The target is a bacterial phosphoribosyltransferase.

Target sequence: MTEIFQHGDFISHAGLPLKWKLECDAITDDGWKCLAKMIMDYQTKPFYEAVGIPRGGLKLAEALNEYASGDPSDFTLICDDVFTTGTSMKEYIEENYPNWLMGMGYRWVVFARQPSTQYPYFTRALFTMPKLPEVRYD

Starting nanobody, numbered sequentially like the target: QVQLVESGGGLVQAGGSLRLSCAASGFTVSSKYMYWYRQAPGKEREWVAAIGSRGGRPEYADSVKGRFTISRDNAKNTVYLQMNSLKPEDTAVYYCYVAGGGNYWGQGTQVTVSA

Predicted complex (target, then binder):
Amino acid sequence: MTEIFQHGDFISHAGLPLKWKLECDAITDDGWKCLAKMIMDYQTKPFYEAVGIPRGGLKLAEALNEYASGDPSDFTLICDDVFTTGTSMKEYIEENYPNWLMGMGYRWVVFARQPSTQYPYFTRALFTMPKLPEVRYD
Amino acid sequence: QVQLVESGGGLVQAGGSLRLSCAASGFTVSSKYMYWYRQAPGKEREWVAAIGSRGGRPEYADSVKGRFTISRDNAKNTVYLQMNSLKPEDTAVYYCYVAGGGNYWGQGTQVTVSA
């Protein structure tokens, strides 16, 4: 029993106390279909297939593949649920697509915890979260 | 026309081994990411393993790392899942899956691991 938006006592990546948590594992199959449709409203070019970064990207990729062209001349869409530093996306592409060039594919996540700055692995996000404020001492 | 046919399931004692096969037609397995999933009764389908195109680095769910090995034979257009050190919690219907113009699932093969 898990909700997407959780209220409670949590610790951020930076060690700051938080009263909330975003849990992508709680997103239902219908939720993933909705998110895929939202992505498709912005993905204007066809893609051959969607490939999800294991494990978090797999359900999104399955939902996106309902829209895949199946045309081998189209590029691959690589996706994940969350983007933090971009390291997972970068490493996955380098290991699995060693000849990946700028403009050869599409990259999507649902949530970015900060804007992507990594080139050539620029990644689009449906939702970009602002940075947590610095702790203030009085 | 993409088609996937799994085989090799069965009943096995805990600690035993099975090798599952997924025979593909309508595409070349070397050109696509190929996946194994499983579904136990009353549970959501869960990802087990993946192998990338051109023999890309295999990936595994944490629950099966070190016990299961995904591989493929391009000459037979077939993907395999070697399952070792089987546990009762591995009991499930195992599905082969491929993307590429849609979601394509095999019919599944039952694996039952007795204590």

All structures and binding outcomes described here are computed predictions, and none has been measured in an assay.

## Round 1: Positions 33 and 103

The Y33R + N103D variant is predicted to bind far less tightly than the template, the best design so far, which is initially the starting nanobody. The template's Tyr33, in CDR1, packs against target Val51, Tyr92, Asn96 and Tyr97, hydrogen-bonding to Tyr92 and Asn96. Its Asn103, in CDR3, hydrogen-bonds to target Glu66 and the backbone of Glu62. The variant cannot be placed reliably, perhaps because one edit brings charge into a largely hydrophobic patch and the other sets an acid beside glutamates.

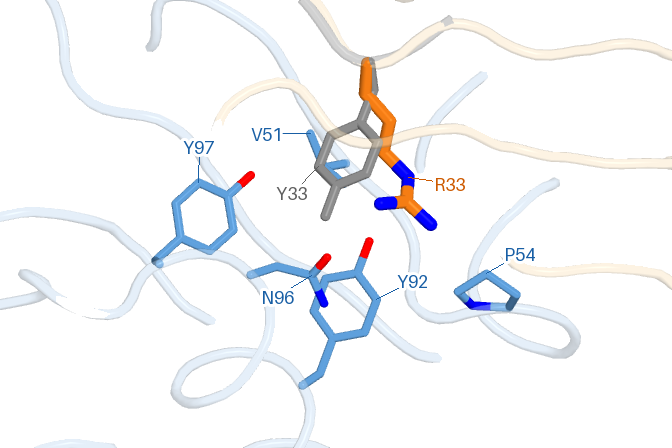
Y33R laid onto the template's pose near target Val51, Tyr92, Asn96 and Tyr97, with the old side chain gray, the new one orange and target residues blue. Only one of the repeated predictions is pictured each time, with dashes for its possible hydrogen bonds; some don't hold up in repeat predictions, and the text doesn't count them.

## Round 2: Positions 57 and 97

With R57N + Y97Q, the template is expected to remain the better binder. Its Arg57, in CDR2, packs against target Glu95 and forms a salt bridge with it, while its Tyr97, in CDR3, hydrogen-bonds to target Asn65. Asparagine lacks the charge for that bridge, and glutamine may not reach as tyrosine does. The variant's position is uncertain, and either edit could be responsible.

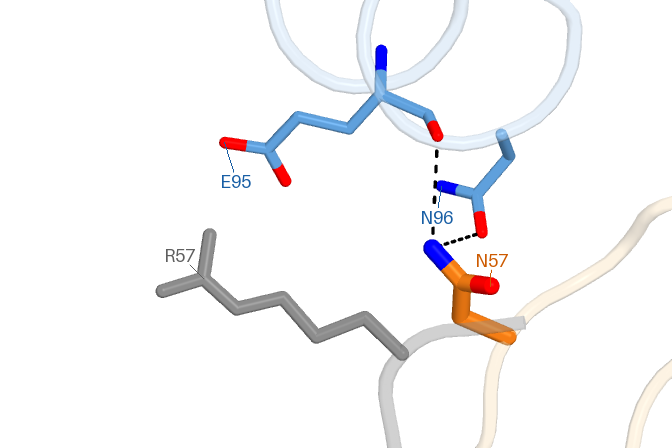
R57N beside target Glu95 and Asn96.

## Round 3: Position 103

Predicted affinity following N103A falls sharply relative to the template, and the model finds no dependable arrangement for the complex. Alanine removes the amide through which binder Asn103 engages target Glu62 and Glu66. Since the edit is made alone, it suggests that this polar attachment to the target's helix is important.

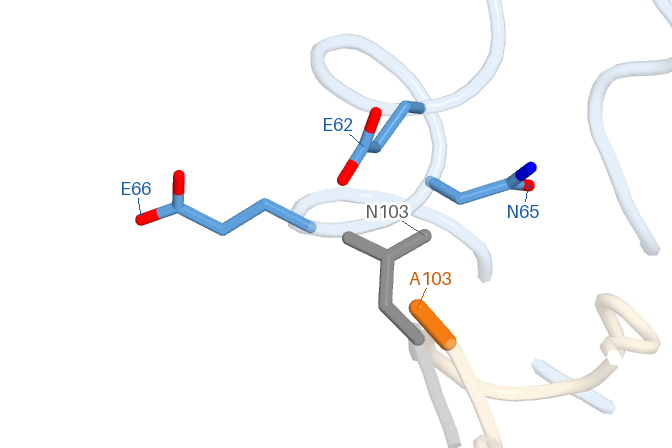
N103A beside target Glu62, Asn65 and Glu66.

## Round 4: Positions 33 and 100

The Y33R + G100P variant is predicted to bind less tightly than the template, with no well-defined binding mode. Arginine again replaces the binder's aromatic contact at position 33. Gly100, in CDR3, only grazes target Tyr48, Glu49 and Gly70, but proline would restrict the loop and remove a backbone hydrogen-bond donor. The two effects cannot be separated.

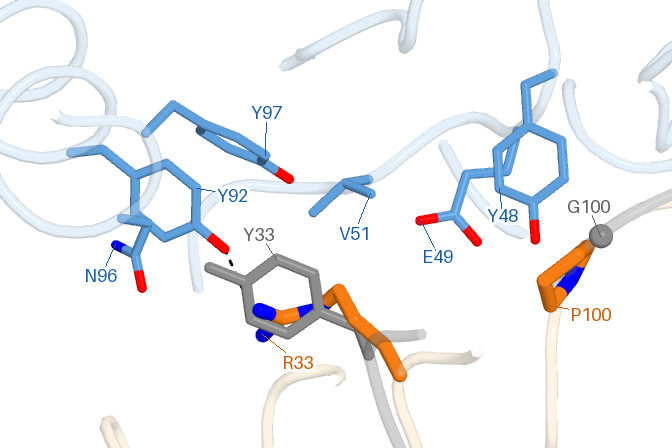
Y33R + G100P with target Tyr48, Glu49, Val51, Tyr92, Asn96 and Tyr97.

## Round 5: Position 35

If Y35W is made, the template is expected to be the better binder by a wide margin. Binder Tyr35, assigned to CDR1, makes only glancing contact with target Val51, Gly52 and Leu58. The tryptophan variant cannot be docked with confidence. Its larger ring may not fit, although the light original contacts do not explain so large a loss.

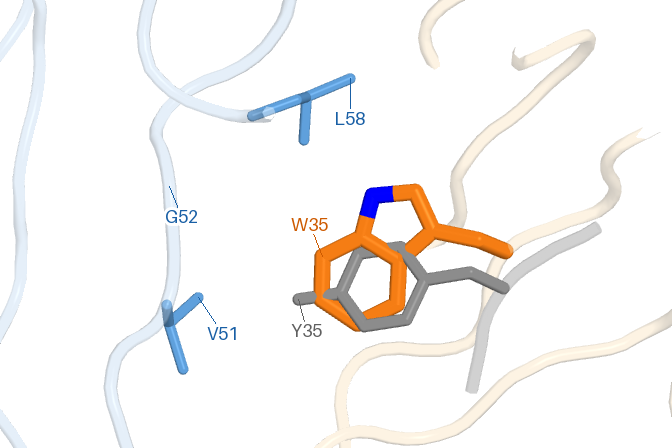
Y35W near target Val51, Gly52 and Leu58.

## Round 6: Positions 33 and 97

Computed affinity after Y33E + Y97F drops far below that of the template, and the binder's placement becomes unreliable. Glutamate at position 33 would put a charge where a ring lay against target Val51 and Tyr92. Phenylalanine at binder position 97 keeps the ring but lacks the hydroxyl for bonding to target Asn65. Either change may contribute.

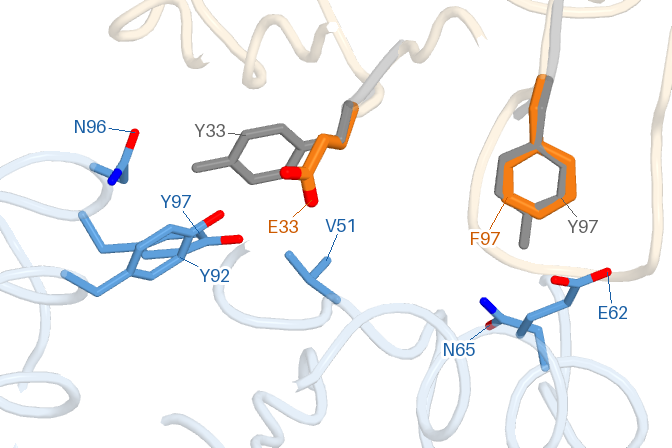
Y33E + Y97F laid onto the template's pose near target Val51, Asn65, Tyr92, Asn96 and Tyr97.

## Round 7: Positions 33 and 101

The Y33G + G101S variant is predicted to bind much more weakly than the template and has no trustworthy docked structure. Glycine removes the side chain that packed around target Tyr92. Serine adds one at CDR3 position 101, where glycine skims target Tyr48, Asn65 and the stretch from Ala68 to Gly70. Lost packing and a crowded loop are both plausible causes.

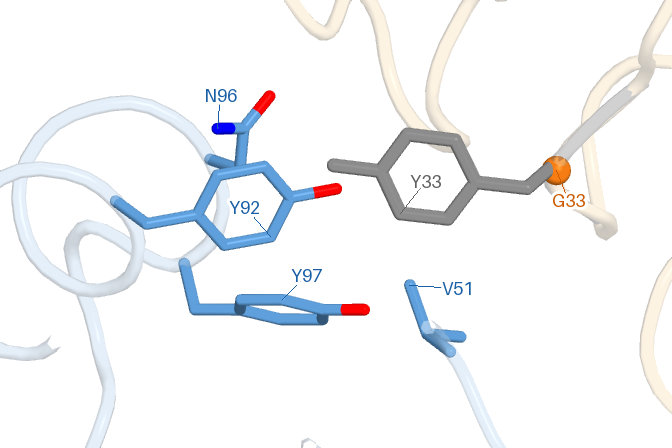
Y33G laid onto the template's pose near target Val51, Tyr92, Asn96 and Tyr97.

## Round 8: Positions 35 and 97

With Y35F + Y97D, the template is expected to stay far ahead, and the variant's orientation is unresolved. Binder position 35 loses only its hydroxyl. Binder position 97 exchanges the tyrosine that reached target Asn65 for a short acid, near a helix that already carries glutamates. That seems the harsher change, but this pairing does not isolate it.

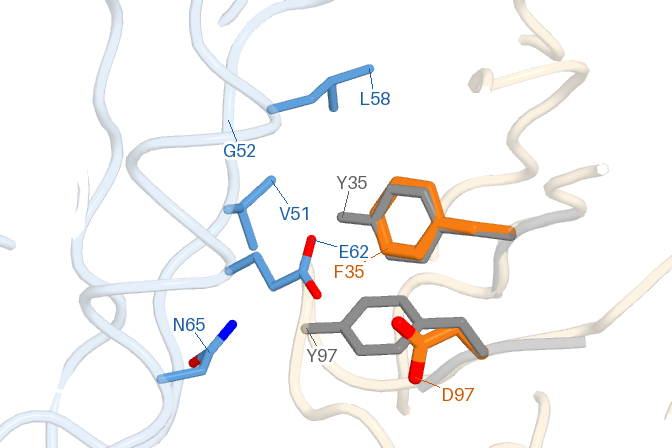
Y35F + Y97D laid onto the template's pose near target Val51, Leu58, Glu62 and Asn65.

## Round 9: Positions 53 and 100

Predicted affinity following S53R + G100N rises above that of the template. In CDR2, Ser53 had no persistent contact, whereas Arg53 packs against target Asn96 and Tyr97 and forms hydrogen bonds with Asn96 involving the backbone of each residue. In CDR3, Asn100 hydrogen-bonds to target Tyr48 and, through its backbone, to Glu49.

The surrounding contacts also adjust. Binder Gly101 gains a backbone hydrogen bond to target Glu49, and binder Asn103 gains a bond to target Asn65. Binder Tyr33 trades packing on target Asn96 and Tyr97 for Pro54, while binder Arg57 loses its packing on target Glu95. The new polar attachments probably outweigh these losses, though neither edit can take sole credit. Both enter the template.

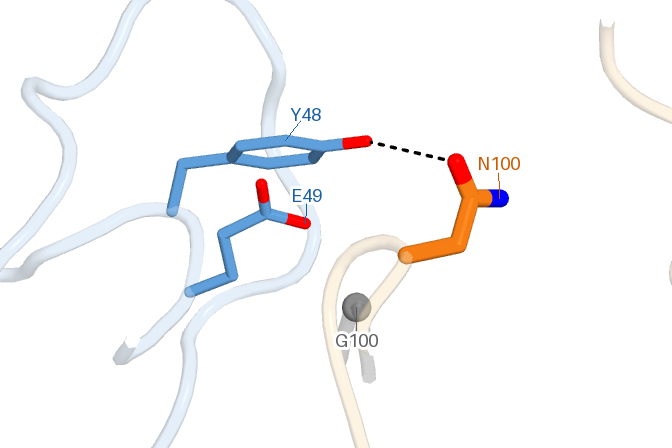
G100N beside target Tyr48 and Glu49.

## Round 10: Positions 56 and 57

The G56F + R57K variant is predicted to bind less tightly than the updated template. In CDR2, Phe56 packs against target Glu95, which glycine only brushed. Lys57 keeps the salt bridge to Glu95 but lacks the backbone hydrogen bond made by Arg57. Binder Tyr33 regains packing on target Asn96, while binder Tyr97 loses its bond to target Asn65. The added packing apparently fails to compensate for the lost hydrogen bonds.

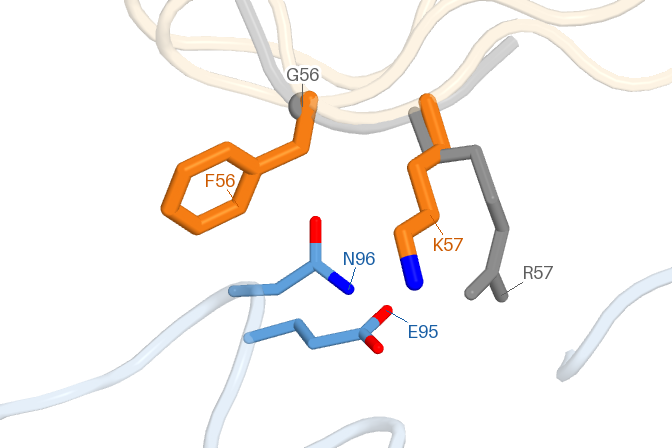
G56F + R57K beside target Glu95 and Asn96.

## Round 11: Position 102

If G102Y is made, the template is expected to remain much the better binder. Gly102, in CDR3, lies lightly against target Glu49, Asn65 and Ala68, and with tyrosine here the model cannot settle on a complex. The ring may be too bulky, or the loop may need glycine's backbone freedom.

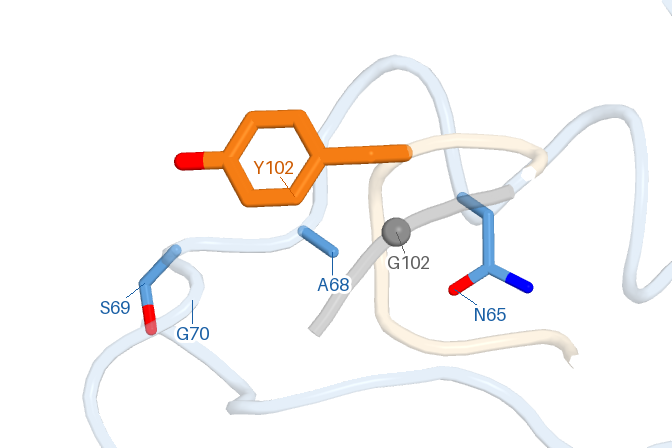
G102Y laid onto the template's pose near target Asn65, Ala68, Ser69 and Gly70.

## Round 12: Positions 53 and 100

Computed affinity after R53S + N100A decreases relative to the template. Binder Ser53 makes only marginal contact with target Asn96, giving up arginine's packing and hydrogen bonds. Binder Ala100 retains the backbone bond to target Glu49 but loses the bond to Tyr48. Elsewhere, binder Tyr33 recovers packing on target Asn96, and binder Arg57 loses its salt bridge to target Glu95. The result supports the value of the Arg53 and Asn100 side chains as a pair.

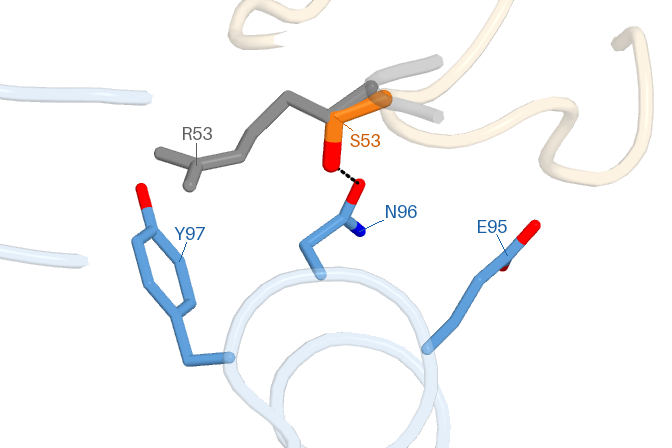
R53S near target Glu95, Asn96 and Tyr97.

## Round 13: Position 33

The Y33F variant is predicted to bind more tightly than the template. By this stage binder Tyr33 packs against target Pro54 and Tyr92, without its original hydrogen bonds. Phe33 instead packs against target Val51, Tyr92, Asn96 and Tyr97. Removing a hydroxyl that no longer has a steady partner plausibly lets the ring settle into this largely hydrophobic patch. The edit is carried forward.

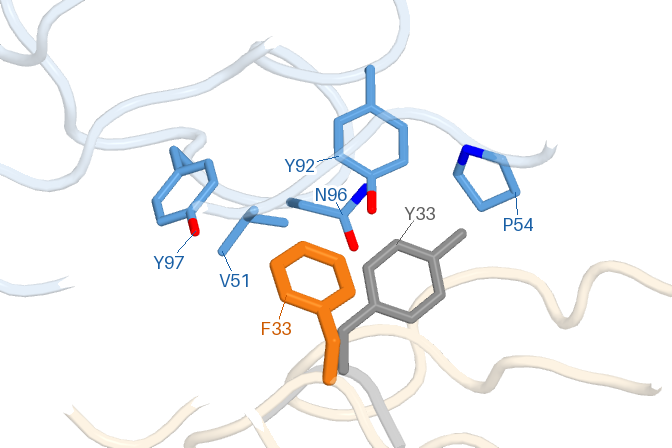
Y33F among target Val51, Pro54, Tyr92, Asn96 and Tyr97.

## Round 14: Positions 59 and 101

With E59D + G101S, the template is expected to be the better binder by far. In CDR2, the shorter Asp59 scarcely reaches target Pro54, against which Glu59 packed. Binder Ser101 loses glycine's backbone bond to target Glu49 and only skirts Asn65 and Ala68 to Gly70. Binder Arg53 also loses its hydrogen bonds to target Asn96. Framework Glu44 no longer sits close to the like-charged target Asp29, but that relief seems small beside losses in both loops.

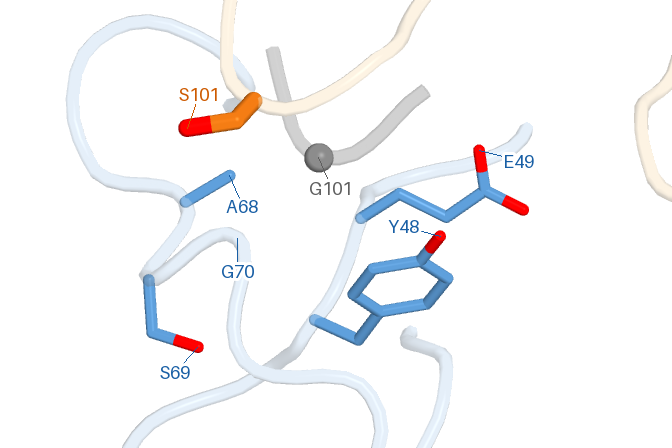
G101S near target Tyr48, Glu49, Ala68, Ser69 and Gly70.

## Round 15: Positions 33 and 55

Predicted affinity following F33I + G55L increases over that of the template. Binder Ile33 packs against target Tyr92 and Asn96, giving up phenylalanine's contacts with Val51 and Tyr97. In CDR2, Leu55 brushes target Glu95, where glycine had no lasting contact. These contacts do not explain the gain, but they suggest that position 33 need not be aromatic. Both edits join the template.

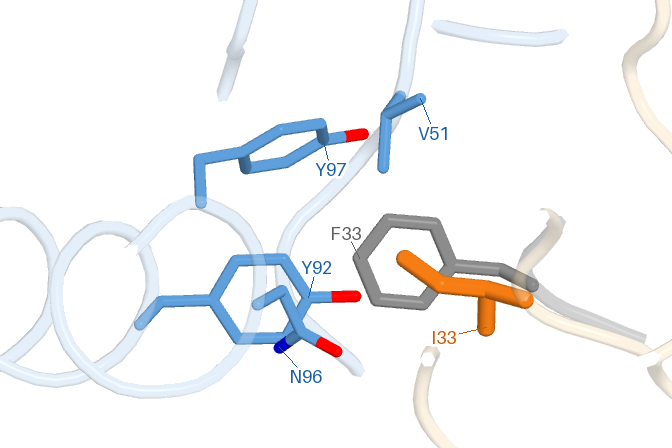
F33I among target Val51, Tyr92, Asn96 and Tyr97.

## Round 16: Position 53

The R53Y variant is predicted to bind far less tightly than the template. Binder Tyr53 still packs against target Asn96 and hydrogen-bonds to its backbone. However, the bond from the binder's own backbone disappears, as does the packing on target Tyr97. This single edit suggests that arginine's long, flexible side chain fits here in a way that a rigid ring cannot reproduce.

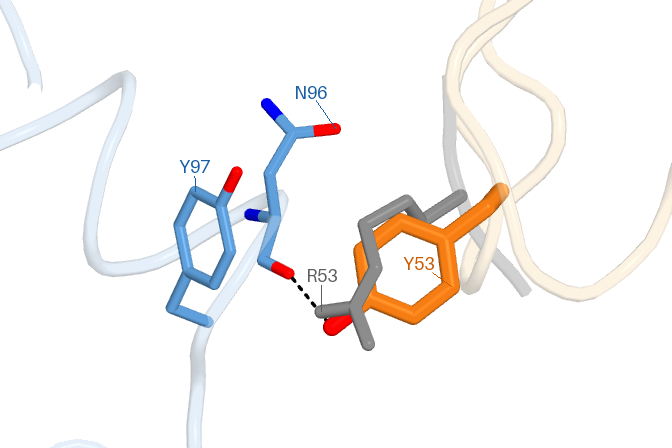
R53Y beside target Asn96 and Tyr97.

## Round 17: Positions 53 and 103

If R53G + N103Q is made, the template is expected to remain far superior, and the variant cannot be positioned with confidence. Glycine removes the binder side chain that lay against target Asn96 and Tyr97. Glutamine preserves the amide at binder position 103 but lengthens its reach, which may disturb the bonds to target Glu62, Asn65 and Glu66. Their separate contributions are unknown.

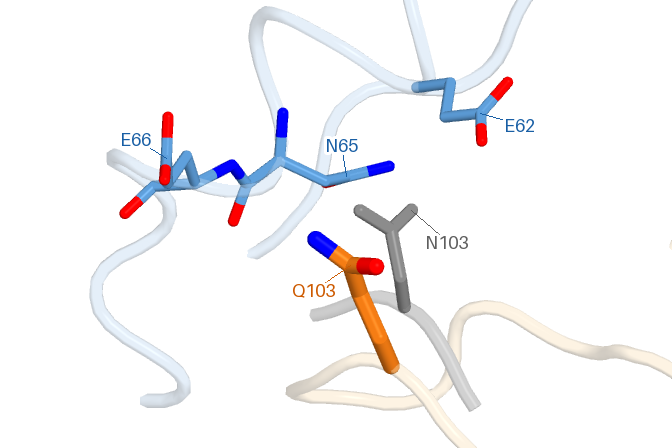
N103Q beside target Glu62, Asn65 and Glu66.

## The resulting design

The best design overall is the template from round 15, which carries Y33I + S53R + G55L + G100N. It is predicted to bind far more tightly than the starting nanobody, with a confidently modelled interface.

Final sequence: QVQLVESGGGLVQAGGSLRLSCAASGFTVSSKIMYWYRQAPGKEREWVAAIGRRLGRPEYADSVKGRFTISRDNAKNTVYLQMNSLKPEDTAVYYCYVANGGNYWGQGTQVTVSA

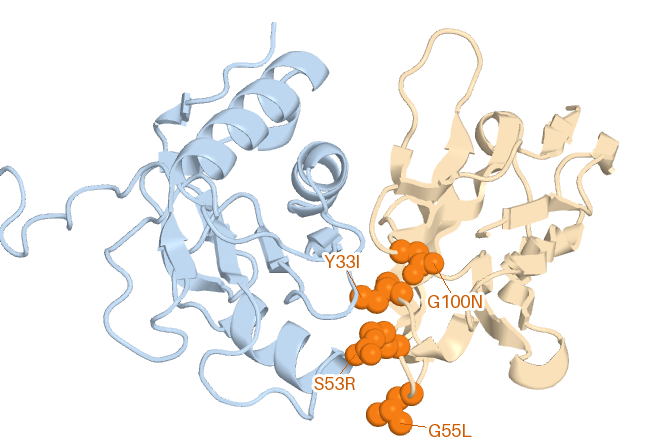
The final complex, with the target pale blue, the binder pale orange and side chains that differ from the start shown as orange spheres.

## What the predictions favor

Around target Tyr92 and Asn96, the predictions favor a hydrophobic side chain at binder position 33, either phenylalanine or isoleucine, with arginine at position 53 reaching target Asn96 and Tyr97. Binder Arg57 packs against target Glu95, while Leu55 is supported only in combination with Ile33.

In CDR3, they favor small residues and well-placed polar groups. Asn100 bonds to target Tyr48 and Glu49, Gly101 offers its backbone to Glu49, and position 102 stays glycine. Binder Asn103 engages target Glu62, Asn65 and Glu66, supported by the bond from binder Tyr97 to Asn65.

Several other contacts persist without having been tested by an edit. Binder Lys32 engages target Tyr48 and Glu49. In the framework, Glu44 and Arg45 form salt bridges with target Lys59 and Glu62 respectively, and Trp47 packs against target Pro54, Arg55 and Leu58.

The clearest changes to avoid, each predicted to be very costly alone, are tryptophan in place of binder Tyr35, tyrosine at position 53 or 102, and alanine at 103. Charge or glycine at binder position 33, serine at 101 and replacement of binder Tyr97 also appear unfavorable, although that evidence comes only from paired edits.